Computed effects of sequence changes in a three-helix minibinder against the kinase AfsK

Target, serine/threonine-protein kinase AfsK from Piscirickettsia salmonis (possibly one domain of it): MPFFPGDSFNAALTKDPDSVDEIILAVALELQRIHQSGVIHGDIRSDNIIIEEKNGIFNAKFIDFGWAYEYPSDDNVIVTKCSYFAPERAKIDLKAHPSQDIYSFGWMLGIAHDLVKEIPEKFYGFLIGANEEDPVLRPELRLLIKANLCPTLGEYYTQLVK
Starting design, an 80-residue minibinder: MEEKYIKLAEGFNEELKKRFSPSDPRYKKALLEALYIIDDELDDELKEAVRKKMEKAEKEGFLTEELKEQYEQILEALEA

Modelled complex:
């Protein structure tokens, strides 16, 4: 596996908490690109994300696609019970869907919230919604991207879901 | 730009509150659906704002390859 110069998601946030907006944006943009390419990562967590900065711009790379699935696909997702996996993954006959990665991303943001004392309130609407037990109530990644680009709207979404 | 969409969302929310209690699961689902409809209109204005920022950065000489790629990623992410 080639060496990537950079930090895990949690390490990057700990080293540079003032760049939390940029780091979250970089991860959301890359995950959206992965989903748009027809792939569900299946194991979203800090250690599987490498953050690097070049010329003031943060970029994210996802690693360890060992749990990944094509989307859409008729293939069943392997039944797994894990705290940061979407709860429907413990059920049989599940098909891969982006909402499963959304759940894990929300879990990761919850951990990051504790690590950096508090992530910005504009992201709470996504954080809360991403961990909804019902996948159809989970937000799309575009909500997180827009909360970064339009902070006042992000805060409004947070107020609605609290 | 944000103010327009917040006002629309407030109007939908006030109508939903007349029909549902805040604890009703149908309220939350209907509110999210309404916000996604408003959000589609926001996408067009947001993409235009990003394009204008990219044009300004290019004109003023600070559009690095990294920044250009990020703006392009944002525009792609906002495509339906």
């Amino acid at each position: 596996m080639p060496f990537f110069p950079g930090d895990s998601f949690n390490a990057a946030l700990t080293k540079d908490p003032d760049s939390v907006d940029e780091i979250i944006l970089a991860v959301a943009l890359e995950l959206q690109r992965i989903h748009q390419s027809g792939v569900i990562h299946g194991d979203i967590r800090s250690d599987n994300i490498i953050i690097e900065e070049k010329n003031g711009i943060f970029n994210a790379k996802f690693i360890d696609f060992g749990w990944a699935y094509e989307y859409p696909s008729d293939d069943n997702v392997i039944v797994t019970k894990c705290s940061y996996f979407a709860p429907e993954r413990a059920k049989i006959d599940l098909k891969a869907h982006p909402s499963q990665d959304i759940y894990s991303f929300g879990w990761m943001l919850g951990i990051a919230h504790d690590l950096v004392k508090e992530i910005p309130e504009k992201f709470y609407g996504f954080l809360i919604g991403a961990n909804e037990e019902d996948p159809v109530l989970r937000p799309e990644l575009r909500l997180l991207i827009k909360a970064n680009l339009c902070p006042t709207l992000g805060e409004y979404y947070t107020q609605l879901v609290k | 730009m944000e103010e327009k969409y917040i006002k629309l969302a407030e109007g939908f929310n006030e109508e939903l509150k007349k029909r549902f209690s805040p604890s009703d699961p149908r309220y939350k689902k209907a509110l999210l659906e309404a916000l996604y409809i408003i959000d589609d209109e926001l996408d067009d204005e947001l993409k235009e704002a990003v394009r204008k920022k990219m044009e300004k950065a290019e004109k003023e000489g600070f559009l690095t390859e990294e920044l250009k790629e990020q703006y392009e990623q944002i525009l792609e992410a906002l495509e339906a």

Serine/threonine kinases transfer phosphate to serine and threonine side chains of proteins. Every structure and every effect on binding described here was computed; nothing was measured. Changes were made in sets, each on the best design so far, called the baseline, and a set was carried forward only if it was predicted to improve on it.

The site on the target was mostly helical. It combined a greasy surface (Leu137, Leu143, Leu149, Leu153, Tyr156, Tyr157, Leu160) with basic residues (Arg142, Lys146) and an edge formed by Lys54, Asn55, Ile57 and Asn59. In the starting model, binder helix 1 placed Ile6 and Ala9 near Tyr156, while Glu2 hydrogen-bonded to Thr152. Helix 2 set leucines against Leu137, Tyr157 and Leu160, and its Asp39, Asp40 and Asp43 formed salt bridges with Arg142 or Lys146. Helix 3 paired Glu66 with Lys54 and rested Ile74 on Leu29 and Leu149.

The first design carried I6R + D43E + E76Y + A77E, and its predicted affinity fell relative to the starting design, which remained the baseline. Ile6 had packed on Thr152, Leu153 and Tyr156; Arg6 kept only Tyr156, to which it also hydrogen-bonded. Glu43 lost the salt bridges Asp43 had made with Arg142 and Lys146, and Tyr76 lost a backbone hydrogen bond to Gln36. Glu77 did gain hydrogen bonds to Gln32 and Gln36. A charged side chain in place of greasy Ile6 may have contributed, though the four changes were not separated.

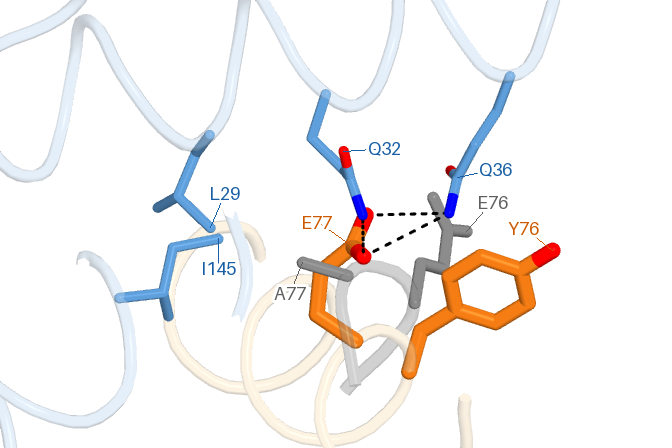
Close-up of A77E and E76Y, with the old side chains in gray, the new ones in orange and the target's Leu29, Gln32, Gln36 and Ile145 in blue. Only one of the repeated predictions is pictured each time, with dashes for its possible hydrogen bonds; the text counts only contacts that most of the models share.

D40W + L78V, both facing the basic part of the site, was predicted to destabilize the complex severely, and the baseline stayed as it was. Asp40 on helix 2 had formed a salt bridge with Arg142, and Leu78 near the end of helix 3 had packed on Lys146. The variant's placement on the target could not be modelled reliably, so its new contacts cannot be read. Tryptophan carries no charge to pair with Arg142, which is one plausible reason.

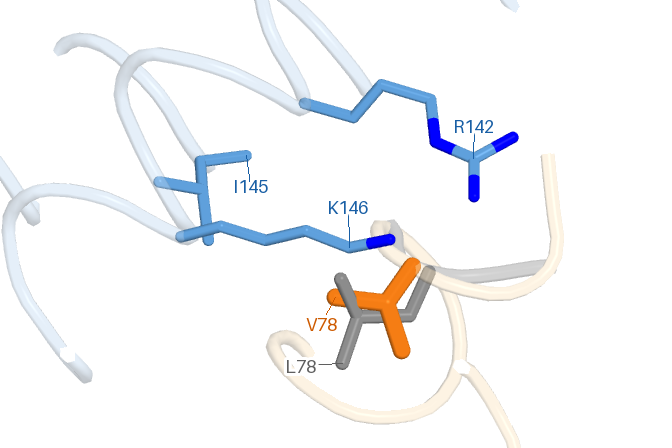
Close-up of L78V, with the target's Arg142, Ile145 and Lys146.

K28E + L78I was predicted to bind far worse than the unchanged baseline. Lys28 on helix 2 had made a salt bridge with the target's Glu132, while Leu78 had packed on Lys146. Again the model gave no trustworthy placement. Glutamate at position 28 would set like charge against Glu132, a likely but unproven contributor; the effect of isoleucine at position 78 was not isolated.

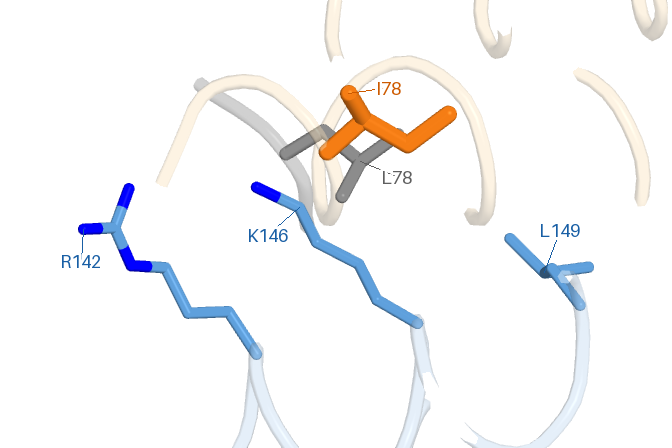
Close-up of L78I, with the target's Arg142, Lys146 and Leu149.

With I6V + L42K + E66M, the modelled interface deteriorated greatly, and the baseline was retained. Before the changes, Ile6 packed on Thr152, Leu153 and Tyr156, Leu42 only grazed Leu153, and Glu66 on helix 3 held Lys54 by a salt bridge and Asn55 by a hydrogen bond. No dependable pose was obtained afterwards. The loss of Glu66's negative charge opposite Lys54 may have mattered, but any of the three changes could have been responsible.

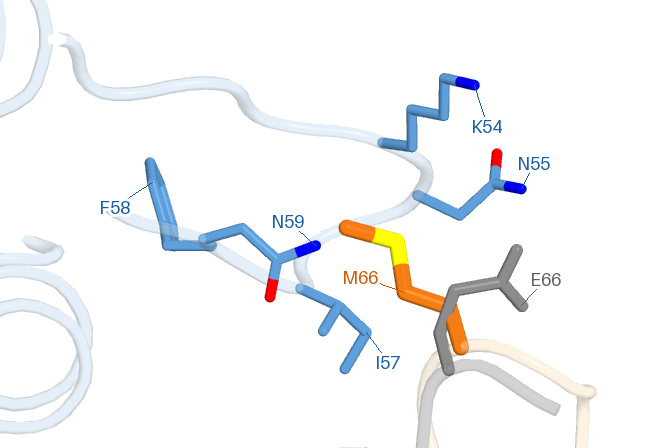
Close-up of E66M, with the target's Lys54, Asn55, Ile57, Phe58 and Asn59.

D39Y + D43T + K47I + Q70N was predicted to stabilize the complex relative to the starting design, and all four changes entered the baseline. Asp39 had formed a salt bridge with Lys146; Tyr39 packed on Lys146 and also on Leu143 and Leu153. Thr43 exchanged salt bridges to Arg142 and Lys146 for a hydrogen bond to Lys146, while Asp40 gained a salt bridge to that lysine. Residue 47 had no steady target contact either way, and Asn70 still packed on Ile57. The larger aromatic surface of Tyr39 probably suited the neighbouring leucines.

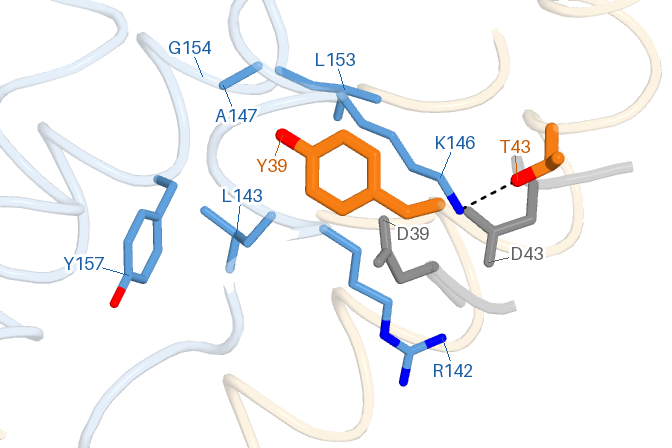
Close-up of D39Y and D43T, with the target's Arg142, Leu143, Lys146, Ala147, Leu153, Gly154 and Tyr157.

For I6V + A9L + Y36N, predicted affinity rose over the baseline, and the three changes were carried forward. Val6 kept the contacts of Ile6 with Thr152, Leu153 and Tyr156. Leu9 packed on Tyr156, as Ala9 had, and added Leu160. On helix 2, Asn36 kept Arg142 but gave up Tyr36's packing on Glu140 and Leu143 and its hydrogen bond to the backbone of Glu140. The extra greasy surface of Leu9 is a reasonable explanation, although the changes were not tested apart.

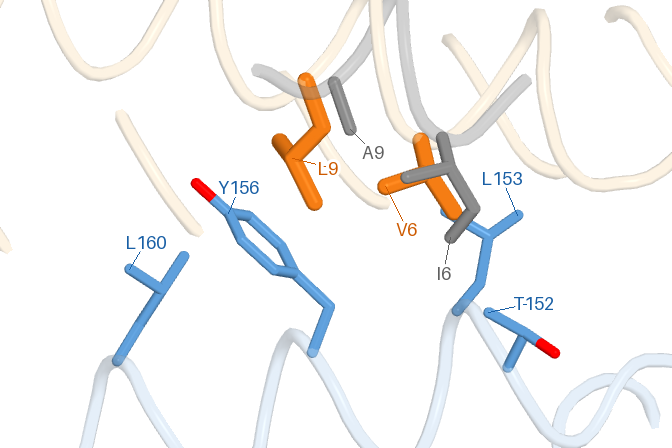
Close-up of I6V and A9L, with the target's Thr152, Leu153, Tyr156 and Leu160.

E2M + L35D was predicted to bind far worse, and neither change was kept. Glu2, at the start of helix 1, had packed on Cys150 and Thr152 and hydrogen-bonded to the backbone of Thr152; Met2 retained only Cys150. Leu35 had packed on Leu143 and Tyr157, whereas Asp35 left both and made a salt bridge with Lys146. Placing a charge where a greasy side chain had met greasy neighbours probably cost more than the new salt bridge returned.

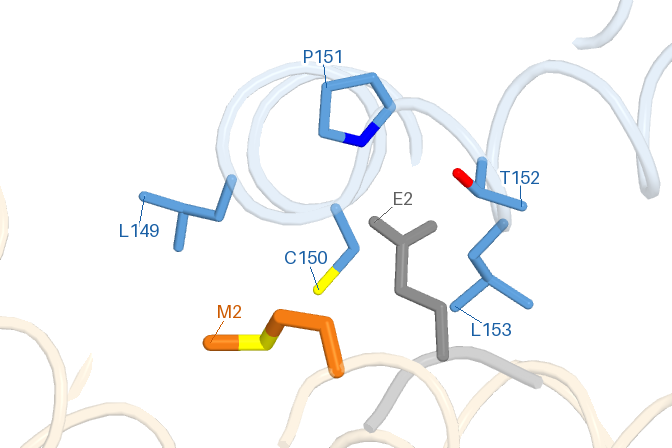
Close-up of E2M, with the target's Leu149, Cys150, Pro151, Thr152 and Leu153.

V6L + L32Q + Y39D caused a large predicted loss of affinity, so the baseline did not move. Leu6 no longer packed on Leu153, and Gln32 lost Leu137 and Pro139. Asp39 regained a salt bridge with Lys146 but gave up Tyr39's contact with Leu153. New backbone hydrogen bonds from Leu9 and Glu10 to Tyr156 did not offset this in the prediction. The shared theme was lost nonpolar contact, which may explain the result, though not each change's share.

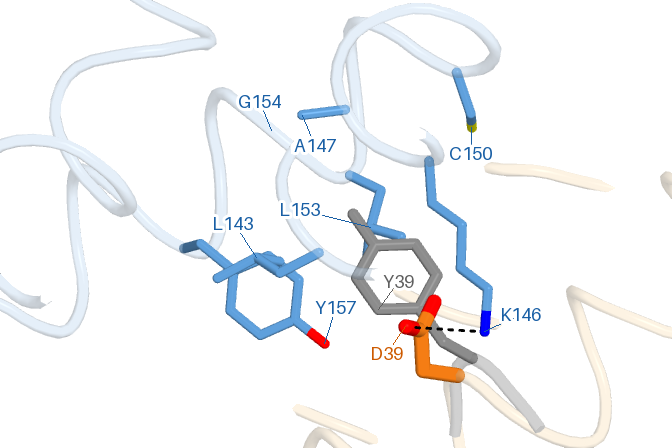
Close-up of Y39D, with the target's Leu143, Lys146, Ala147, Cys150, Leu153, Gly154 and Tyr157.

In L42A + Q73R, the modelled interface improved, and both changes joined the baseline. Ala42 lost Leu42's packing on Cys150. On helix 3, Gln73 had packed on Leu29, and Arg73 instead hydrogen-bonded to Asn59. Elsewhere, Leu9 gained Tyr157, and Tyr39 gained Ala147 and Cys150. Arginine's ability to hydrogen-bond with polar Asn59 may have helped, but its effect was not isolated from that of Ala42.

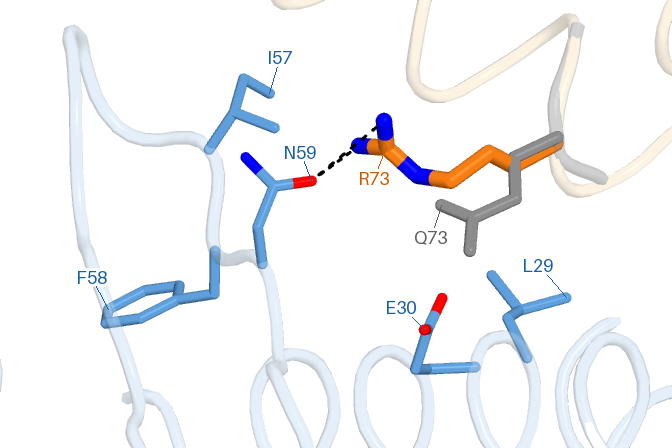
Close-up of Q73R, with the target's Leu29, Glu30, Ile57, Phe58 and Asn59.

R19K + E45W left predicted affinity essentially unchanged, and the baseline was kept. Residue 19 on helix 1 had no steady target contact before or after. Glu45 had none either, while Trp45 packed on Cys150. Around them, Lys28 exchanged its salt bridge with Glu132 for packing on Val161 and a backbone hydrogen bond to Tyr157, Glu2 lost its hydrogen bond to the backbone of Thr152, and Leu9 lost Leu160. These gains and losses may roughly have cancelled.

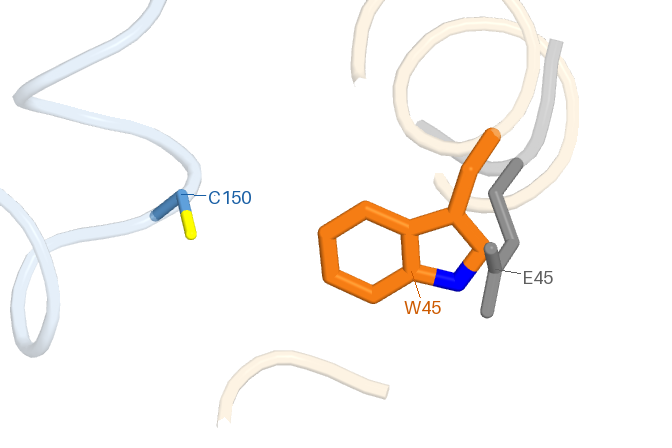
Close-up of E45W, with the target's Cys150.

E2F + V6L + T43Y was likewise predicted to bind about as well as the baseline, which was not replaced. Phe2 kept Cys150 but lost Pro151, Thr152 and the hydrogen bonds of Glu2. Leu6 kept Leu153 and Tyr156 without Thr152, and Tyr43 lost Thr43's hydrogen bond to Lys146. Leu9 also dropped Tyr157 and Leu160. So many lost contacts would suggest a decline, and the listed contacts do not explain why none was predicted.

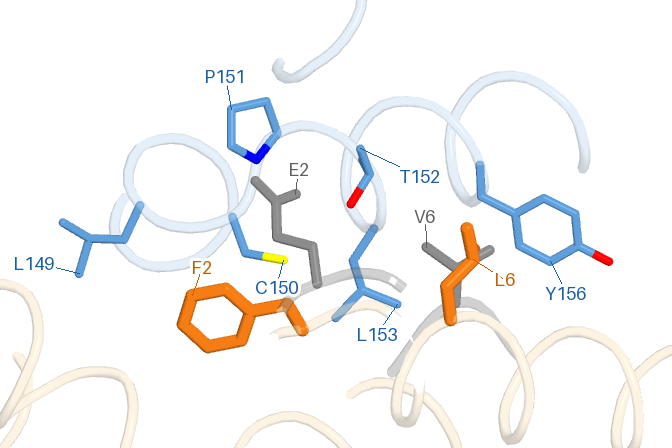
Close-up of E2F and V6L, with the target's Leu149, Cys150, Pro151, Thr152, Leu153 and Tyr156.

V6I + N13S + A77W was predicted to destabilize the complex strongly, and the baseline was left alone. Ile6 made the same contacts as Val6, and Ser13 still packed on Leu160. Trp77, however, lost Ala77's contact with Ile145. Leu9 also lost Tyr156, Tyr39 its hydrogen bond to the backbone of Gly154, and Asp40 its salt bridge to Lys146. Tryptophan's bulk in place of a small alanine is a possible cause, but the contacts do not fully account for so large a fall.

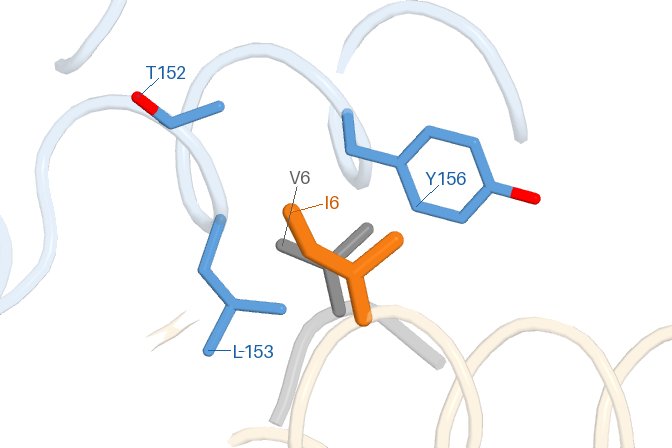
Close-up of V6I, with the target's Thr152, Leu153 and Tyr156.

M1S + L35A + I38V was predicted to bind better, and all three changes were added to the baseline. Residue 1 touched nothing steadily in either form. Ala35 kept Tyr157 but gave up Leu143 and Leu153, while Val38 packed on Leu153, which Ile38 had only grazed. Glu2 gained a hydrogen bond to the backbone of Leu153, and Lys28 gained packing on Leu137. The smaller side chains may have allowed a better overall fit, though the contacts show this only indirectly.

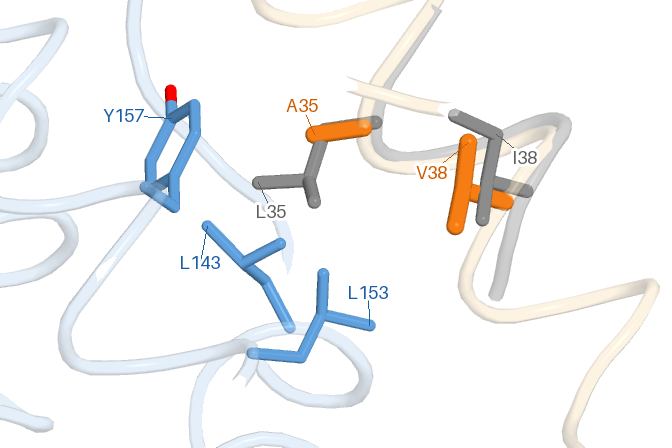
Close-up of L35A and I38V, with the target's Leu143, Leu153 and Tyr157.

E2D + L9E + R73K + L78P brought a severe predicted drop in affinity, and the baseline stood. The residues replaced had been well engaged: Glu2 with Cys150, Thr152 and Leu153, Leu9 with Leu153, Tyr156, Tyr157 and Leu160, Arg73 with Asn59, and Leu78 with Lys146 and Leu149. No reliable pose emerged for the variant. Charged Glu9 would be poorly matched to the greasy patch that held Leu9, a probable factor among four.

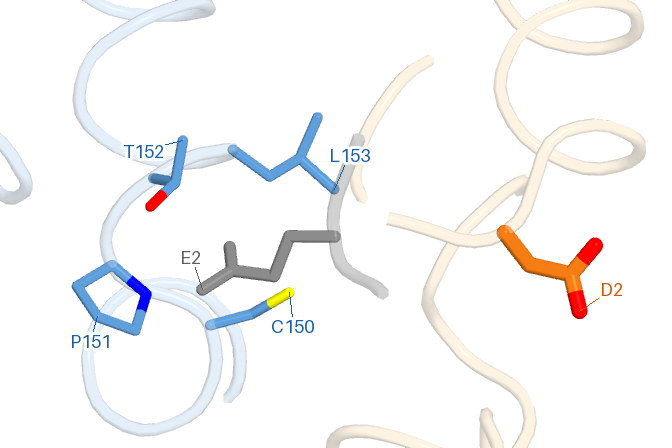
Close-up of E2D, with the variant laid onto the earlier design's pose and the target's Cys150, Pro151, Thr152 and Leu153.

V6Q + L46V + I74V made the modelled interface much worse, and the baseline was again unchanged. Gln6 kept Tyr156 but lost Thr152 and Leu153. Val46 still packed on Leu149, whereas Val74 only grazed Leu25 and Leu149, where Ile74 had packed firmly. Glu2 lost its hydrogen bond to Thr152, and Glu66 lost the one to Asn55. Polar glutamine in a mainly nonpolar contact is a likely contributor, but the smaller Val74 cannot be excluded.

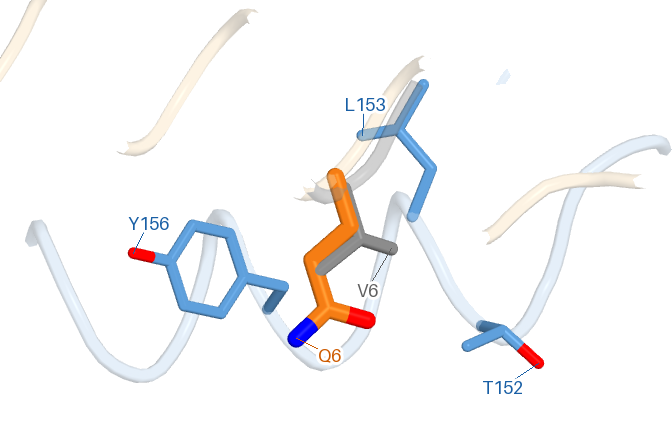
Close-up of V6Q, with the target's Thr152, Leu153 and Tyr156.

The best design overall was therefore the baseline set by M1S + L35A + I38V, which also carried the changes kept earlier. It was predicted to bind far better than the starting design, with a confidently modelled interface.

Final design: SEEKYVKLLEGFNEELKKRFSPSDPRYKKALLEAANIVYDEATDELIEAVRKKMEKAEKEGFLTEELKENYERILEALEA

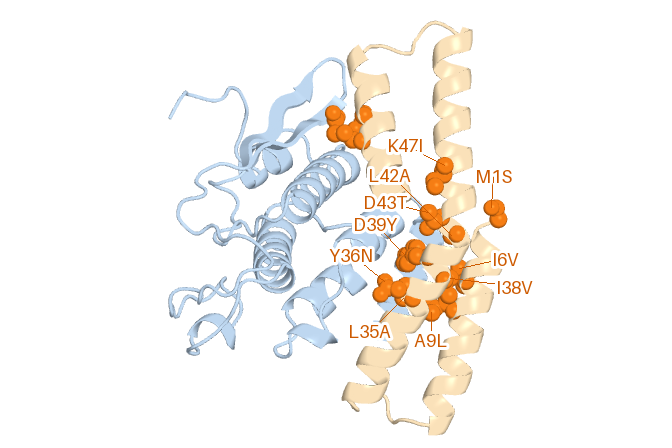
The whole final complex, with the target in pale blue, the binder in pale orange and the side chains that differ from the start as orange spheres.

Taken together, the predictions favor a binder that sets nonpolar side chains against the target's Leu153, Tyr156, Tyr157 and Leu160. Position 9 appears to want leucine. Position 6 suits valine, whose contacts isoleucine matched; leucine gave mixed results, and the sets with arginine or glutamine there fared worse. Position 39 favors tyrosine, which reaches Leu143, Lys146 and Leu153. Position 35 tolerated alanine, but the set introducing aspartate there failed.

Charge is best placed where it has a partner: Asp40 near Arg142 and Lys146, Lys28 near Glu132, and Glu66 near Lys54. Thr43 and Arg73 add hydrogen bonds to Lys146 and Asn59. Glu2 bonds to Thr152 and Leu153, yet a set replacing it with phenylalanine was predicted to do equally well, so it may not be essential.

The predictions advise against charged or polar residues in the greasy patch, and against reversing the charge at position 28. They also urge caution at positions 77 and 78, since every set that altered either one was predicted to bind worse. None of those changes was tested alone, so the preference for Ala77 and Leu78 remains provisional.